# Fitting a helical minibinder to the β-sheet of CyaY

An exposed β-sheet poses a mixed chemical problem. Nonpolar side chains lie among charges and polar loops, and a partner must cover the former while repaying any polar group it strips of water. The target here is the iron-sulfur cluster assembly protein CyaY from Buchnera aphidicola, and the partner is an 81-residue minibinder that approaches it with its first two helices.

Target sequence: MHDIMFHKKIKKTLSTIEEVLNNNNKNIDFDYLLLDNMLEITFSNNKKIILTSQIFLKQLWIATSNQGYHLLYKKRTWICIRSKKTIKKILKKEFFIQTNYLFKLNLLNNI

Starting binder: RRRRRDRREEFLELLEELPERGFSDDIYFILLRAYIAVEETGDVDSLREFAAEVSDDDDVDDDDLKIAVRMLLRALRRRAR

All structures and binding outcomes here are predictions from modeling, not measurements. Each variant carries swaps in the binder and is compared with the reference, the best design so far.

## 1. Glu9Ser/Leu32Met

The takeaway for Glu9Ser/Leu32Met is that predicted binding deteriorates. In the reference, Glu9 grazes target Leu33, while Leu32, on helix 2, rests against target Ile50 and Ala63. The variant finds no reliable placement. Flexible methionine may fill leucine's niche less well, but the two effects cannot be separated, and neither swap is kept.

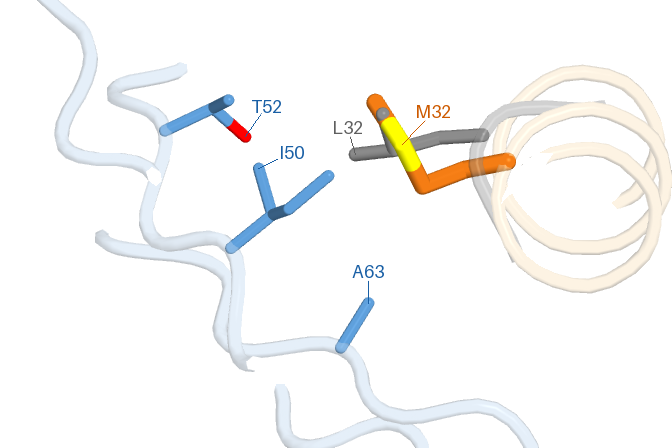
Leu32Met near target Ile50, Thr52 and Ala63, with the old side chain gray, the new one orange and target residues blue. Each close-up shows one of several predicted models, with close polar atoms joined by dashes; the text counts only contacts that most of the models share.

## 2. Arg8Leu

For Arg8Leu, the predicted binding outlook is positive. Arg8, on helix 1, forms a salt bridge with target Glu40 but sits near the like charge of target Lys48. Leucine instead nestles against target Leu33, Leu35, Met38 and Glu40, and binder Arg4 takes up salt bridges to target Asp31 and Glu40. Nonpolar burial and relief of repulsion probably outweigh some hydrogen bonding lost on helix 2. The variant becomes the reference.

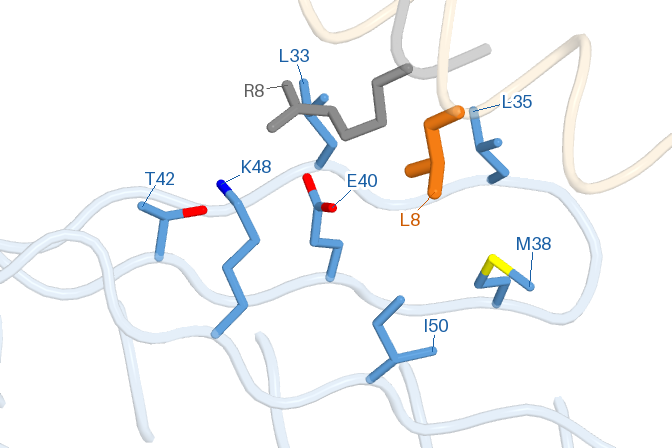
Arg8Leu among target Leu33, Leu35, Met38, Glu40 and Lys48.

## 3. Phe29Met

The modeled complex suggests that Phe29Met tightens binding. Methionine keeps the ring's contacts with target Trp61, Gly68 and His70, giving up Ala63, while binder Arg33 settles against target Asn66 and Gln67. A pliable nonpolar chain may let helix 2 seat more comfortably. The swap is carried forward.

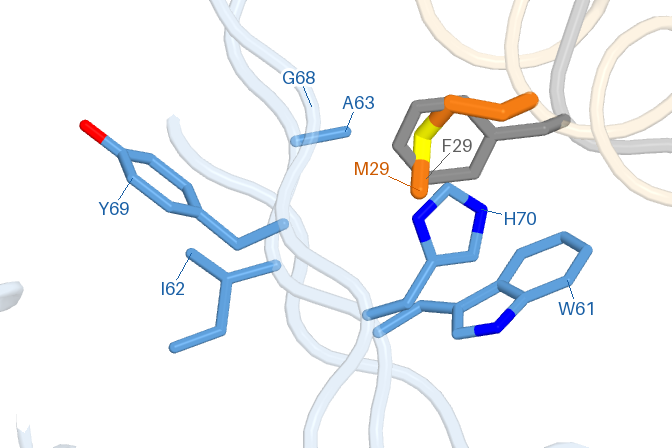
Phe29Met beside target Trp61, Ala63, Gly68 and His70.

## 4. Arg5Leu/Glu40Asp

Per the model, binding falls sharply after Arg5Leu/Glu40Asp, and no dependable complex emerges. In the reference, Arg5 leans on target Leu33. Binder Glu40 forms a salt bridge with target Lys47 and hydrogen bonds to Ser65 and the Lys48 backbone. Aspartate, one carbon shorter, may not reach these partners, although the swap at position 5 could also contribute.

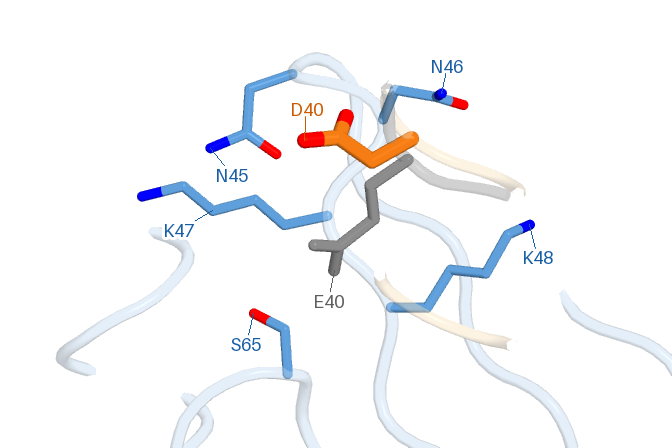
Glu40Asp near target Asn46, Lys47, Lys48 and Ser65.

## 5. Tyr28Trp

The binder with Tyr28Trp is expected to bind less avidly than the reference. Either ring lies against target Trp61, so the extra bulk finds no new partner, and binder Arg33 loses touch with target Asn66. The larger ring may nudge helix 2 out of position.

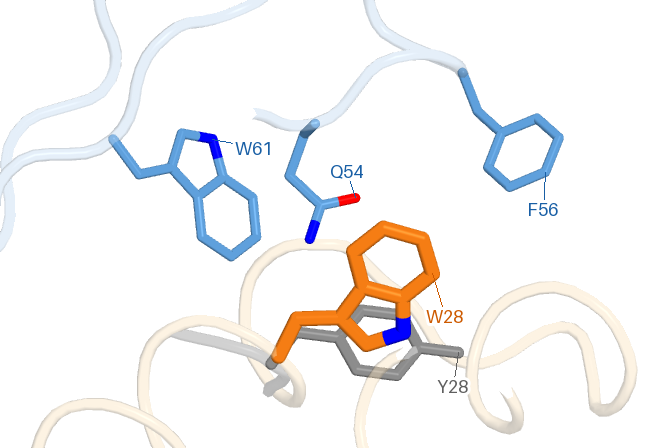
Tyr28Trp beside target Gln54, Phe56 and Trp61.

## 6. Glu40Lys

In the calculations, Glu40Lys appears to compromise binding severely, leaving the binder without a settled position. The swap replaces a hydrogen-bond acceptor with a cation next to target Lys47 and Lys48, presumably turning attraction into repulsion.

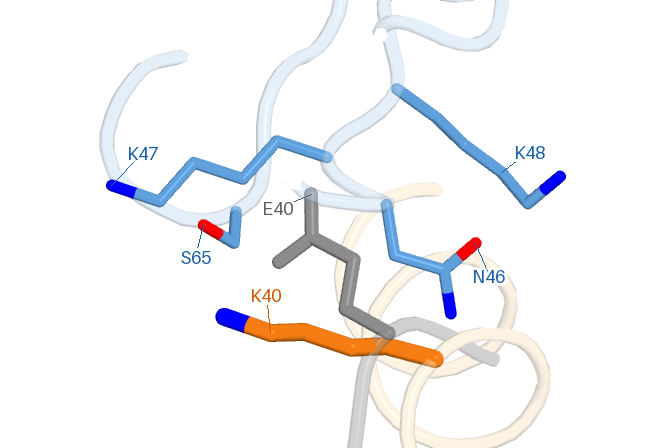
Glu40Lys near target Asn46, Lys47, Lys48 and Ser65.

## 7. Arg5Lys

With Arg5Lys, predicted binding holds steady. Both side chains lie against target Leu33, suggesting that their shared hydrocarbon stem is enough for this contact. The reference keeps arginine.

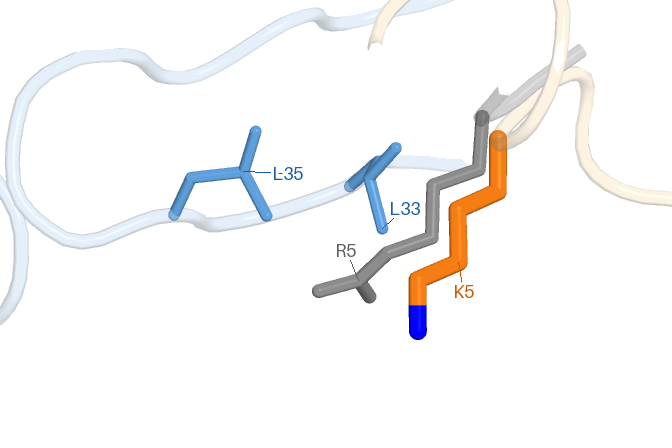
Arg5Lys beside target Leu33 and Leu35.

## 8. Phe11Ile

The computed outlook for Phe11Ile is favorable. Neither residue at this helix 1 position makes lasting contact with the target. Elsewhere, binder Arg5 and Glu9 reach target Leu35, and binder Tyr28 gains a hydrogen bond to target Gln54. The benefit is probably indirect, perhaps through altered packing within the binder. Ile11 joins the reference.

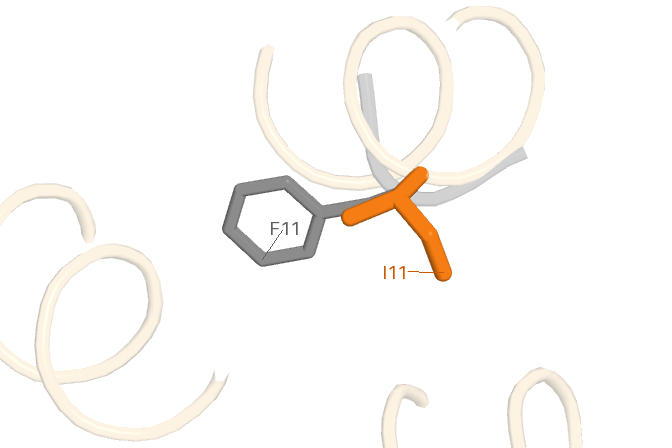
Phe11Ile, with no target residue close enough to draw.

## 9. Arg1Phe/Ile36Val

Modeling suggests that Arg1Phe/Ile36Val loosens binding. Position 1 stays clear of the target with either residue. Ile36 covers target Ile50, Ala63, Thr64 and Ser65, whereas valine loses Ala63 and picks up Lys48, and binder Phe50 now meets target Ser65. The smaller side chain may underfill this spot, but it is not tested alone.

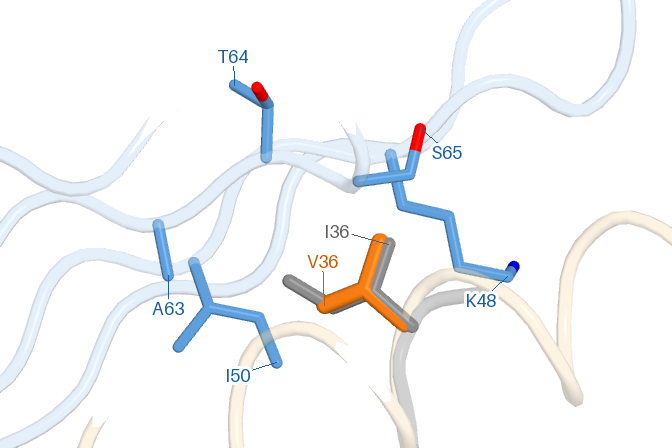
Ile36Val among target Lys48, Ile50, Ala63, Thr64 and Ser65.

## 10. Arg33Gln

After Arg33Gln, modeled binding moves steeply downward. Arg33 hydrogen-bonds to the backbone of target Thr64, Ser65 and Asn66 and lies along Gln67; with glutamine, no credible docking is found. A guanidinium group can donate to several backbone carbonyls at once, which a shorter, neutral amide probably cannot match.

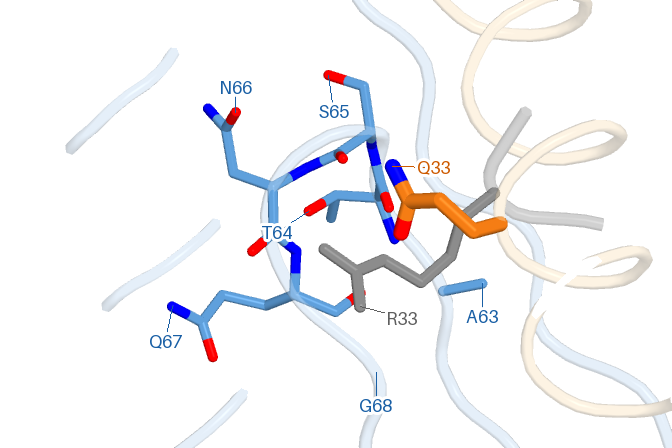
Arg33Gln overlaid on the earlier design's pose, near target Thr64, Ser65, Asn66 and Gln67.

## 11. Asp25Ala/Arg33Gln

The Asp25Ala/Arg33Gln variant is predicted to bind far less avidly than the reference, and its placement is uncertain. Asp25, early in helix 2, had rested against target Leu57 and Trp61. Because Arg33Gln alone is so damaging, the result says little about alanine.

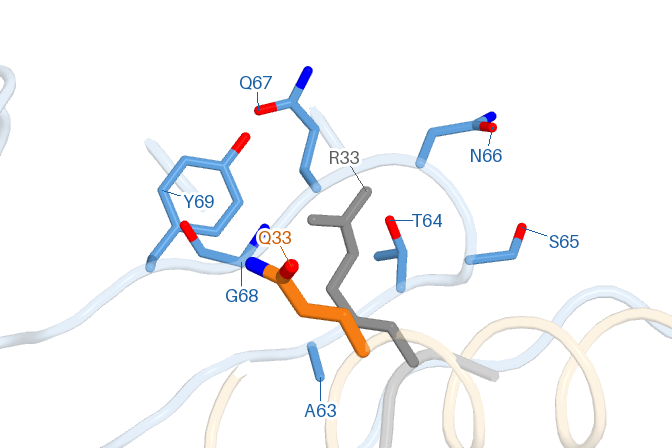
Arg33Gln overlaid on the earlier design's pose, beside target residues Ala63 through Tyr69.

## 12. Tyr35Asn

Computationally, Tyr35Asn appears to weaken binding greatly. Tyrosine covers target Ile50, while the small, polar asparagine holds no persistent contact. Binder Glu39 also ends up near the like charge of target Glu40, and the hydrogen bond from binder Tyr28 to target Gln54 disappears. The ring seems both to shield Ile50 and to steady the pose.

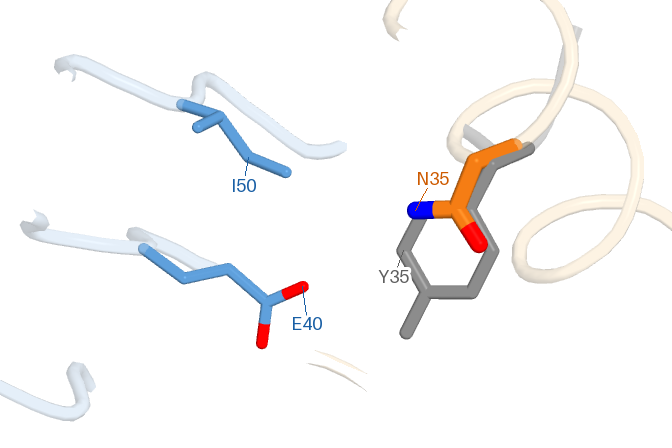
Tyr35Asn near target Glu40 and Ile50.

## 13. Glu40Val

The verdict on Glu40Val is that predicted binding deteriorates badly, with no well-defined complex. Valine offers neither a charge for target Lys47 nor an acceptor for Ser65. Since lysine fares poorly too, the missing carboxylate is the likely common cause.

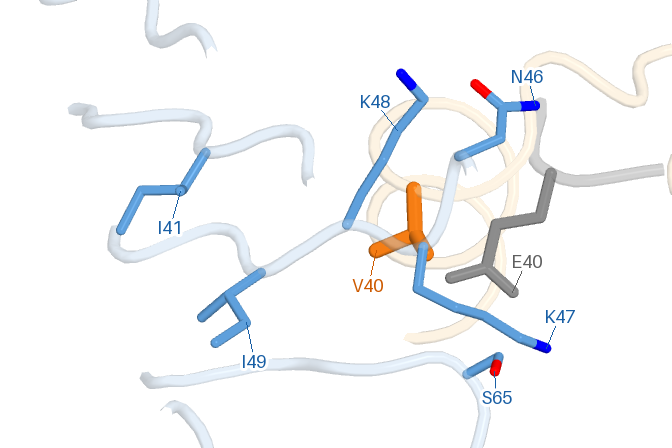
Glu40Val overlaid on the earlier design's pose, near target Asn46, Lys47, Lys48 and Ser65.

## 14. Met29Asp

For Met29Asp, the predicted outlook is strongly negative, and the model cannot place the binder reliably. Methionine, like phenylalanine before it, covers target Trp61, Gly68 and His70. A short carboxylate would cover little of that surface and be costly to strip of water.

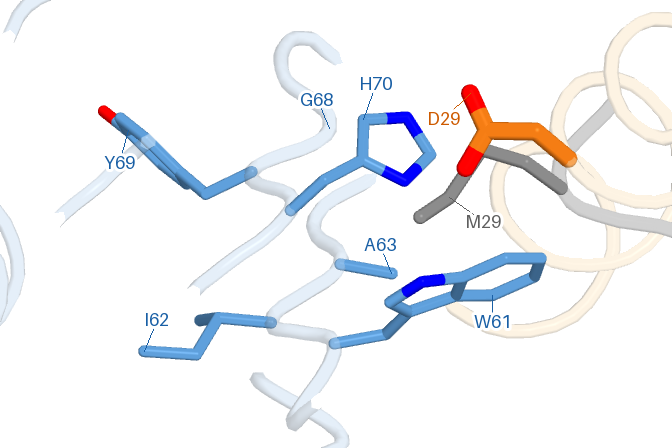
Met29Asp overlaid on the earlier design's pose, beside target Trp61, Gly68 and His70.

## 15. Arg33Gln/Ala37Val

The model suggests that Arg33Gln/Ala37Val loosens binding drastically, again without a trustworthy pose. Ala37 only brushes target Ser65 in the reference. A larger side chain there evidently does not make up for the loss of arginine, and its own effect remains unknown.

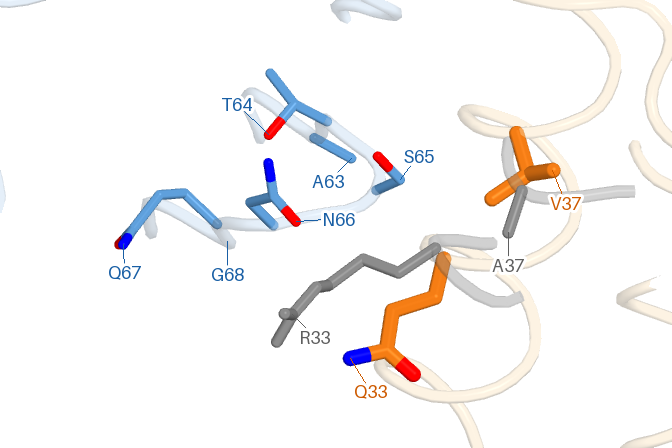
Arg33Gln/Ala37Val overlaid on the earlier design's pose, near target Thr64, Ser65, Asn66 and Gln67.

## 16. Arg33Glu/Glu40Leu

Per the model, binding plunges after Arg33Glu/Glu40Leu, and no stable arrangement is found. Glutamate cannot donate hydrogen bonds to the target backbone around Ser65, and leucine cannot pair with target Lys47. Either loss might suffice.

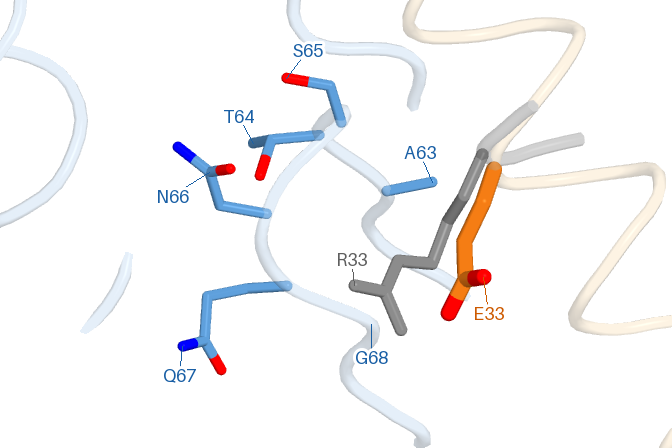
Arg33Glu overlaid on the earlier design's pose, near target Thr64, Ser65, Asn66 and Gln67.

## 17. Asp25Ala/Tyr28Gly

The binder with Asp25Ala/Tyr28Gly is expected to bind more avidly than the reference. Ala25 only skims target Leu57, Trp61 and His70, and Gly28 hardly meets Trp61, giving up tyrosine's hydrogen bond to target Gln54. Hydrogen bonds to the target at Thr64 and Asn46 also lapse, while binder Pro19 gains contact with target Phe56.

Removing charge and bulk beside Trp61 may ease the approach, but the contacts do not fully explain the gain, and neither swap can be credited alone. Both are carried forward.

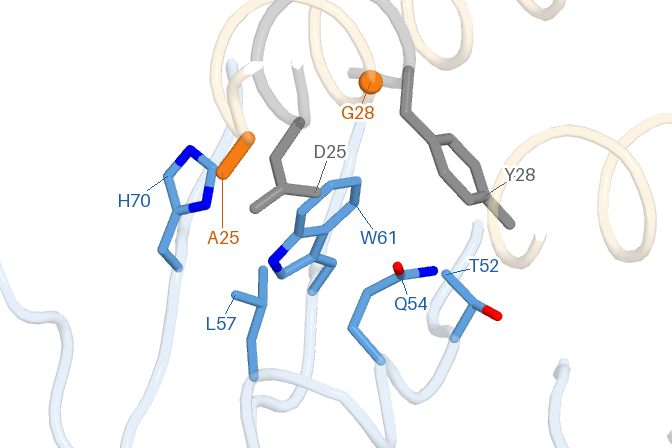
Asp25Ala/Tyr28Gly near target Gln54, Leu57, Trp61 and His70.

## 18. Arg33Gln

Against the updated reference, Arg33Gln appears to compromise predicted binding, though less severely than before. The complex now holds together, with glutamine hydrogen-bonding to the backbone of target Thr64 and Gln67 in place of arginine's bonds to Ser65 and Asn66. An amide can thus engage this loop, but apparently less well. Arginine stays.

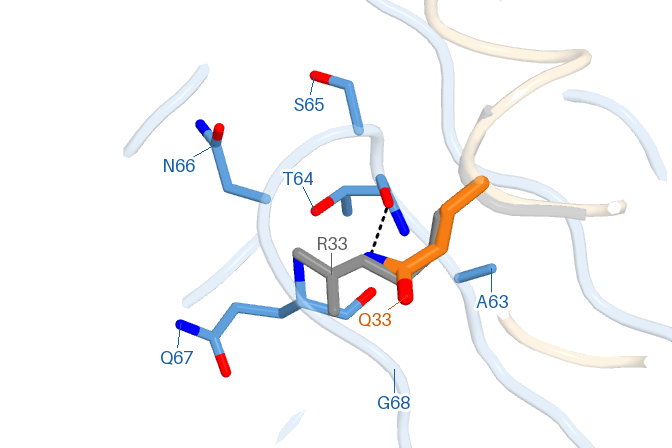
Arg33Gln beside target Thr64, Ser65, Asn66 and Gln67.

## 19. Asp56Ser

With Asp56Ser, computed binding is essentially unchanged. This helix 3 position has no sustained contact with the target as either residue, so its charge seems unimportant. The swap is not kept.

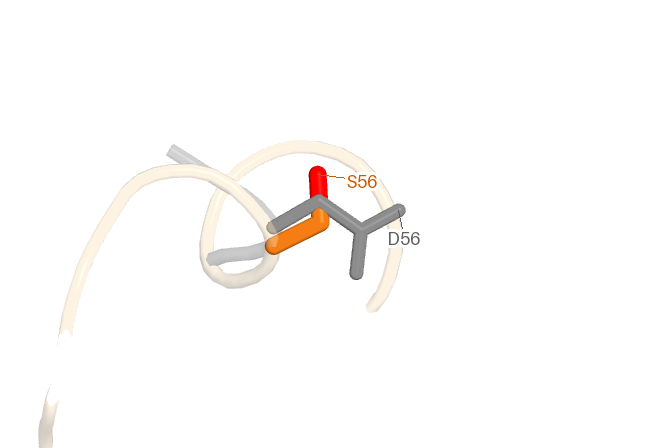
Asp56Ser, with no target residue near enough to show.

## What the target asks of a binder

The best design is variant 17, which carries Arg8Leu/Phe11Ile/Asp25Ala/Tyr28Gly/Phe29Met. Its interface is modeled with confidence, and its predicted binding far exceeds that of the start.

Final binder: RRRRRDRLEEILELLEELPERGFSADIGMILLRAYIAVEETGDVDSLREFAAEVSDDDDVDDDDLKIAVRMLLRALRRRAR

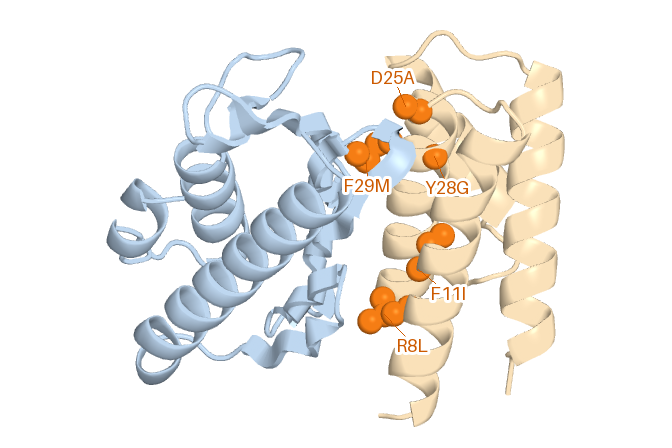
The final complex, with the target pale blue, the binder pale orange and side chains that differ from the start as orange spheres.

The predictions favor nonpolar cover for the sheet. Binder Leu8 and Leu12 serve the target patch around Leu33 and Met38, Met29 lies over target Trp61 and His70, and Leu32, Tyr35 and Ile36 surround target Ile50. Beside Trp61, small uncharged residues are favored as a pair at binder positions 25 and 28, while isoleucine at 11 seems to help indirectly.

Two polar anchors on the binder are also preferred: Arg33, donating hydrogen bonds to the target backbone at Ser65 and Asn66, and Glu40, whose carboxylate meets target Lys47 and Ser65. Further salt bridges, never varied directly, link binder Arg4 to target Asp31 and Glu40, and binder Asp26 and Asp58 to target Arg82.

The modeling argues against replacing either anchor, bringing positive charge near target Lys47 and Lys48, enlarging binder position 28, or putting short polar side chains at binder positions 29 and 35.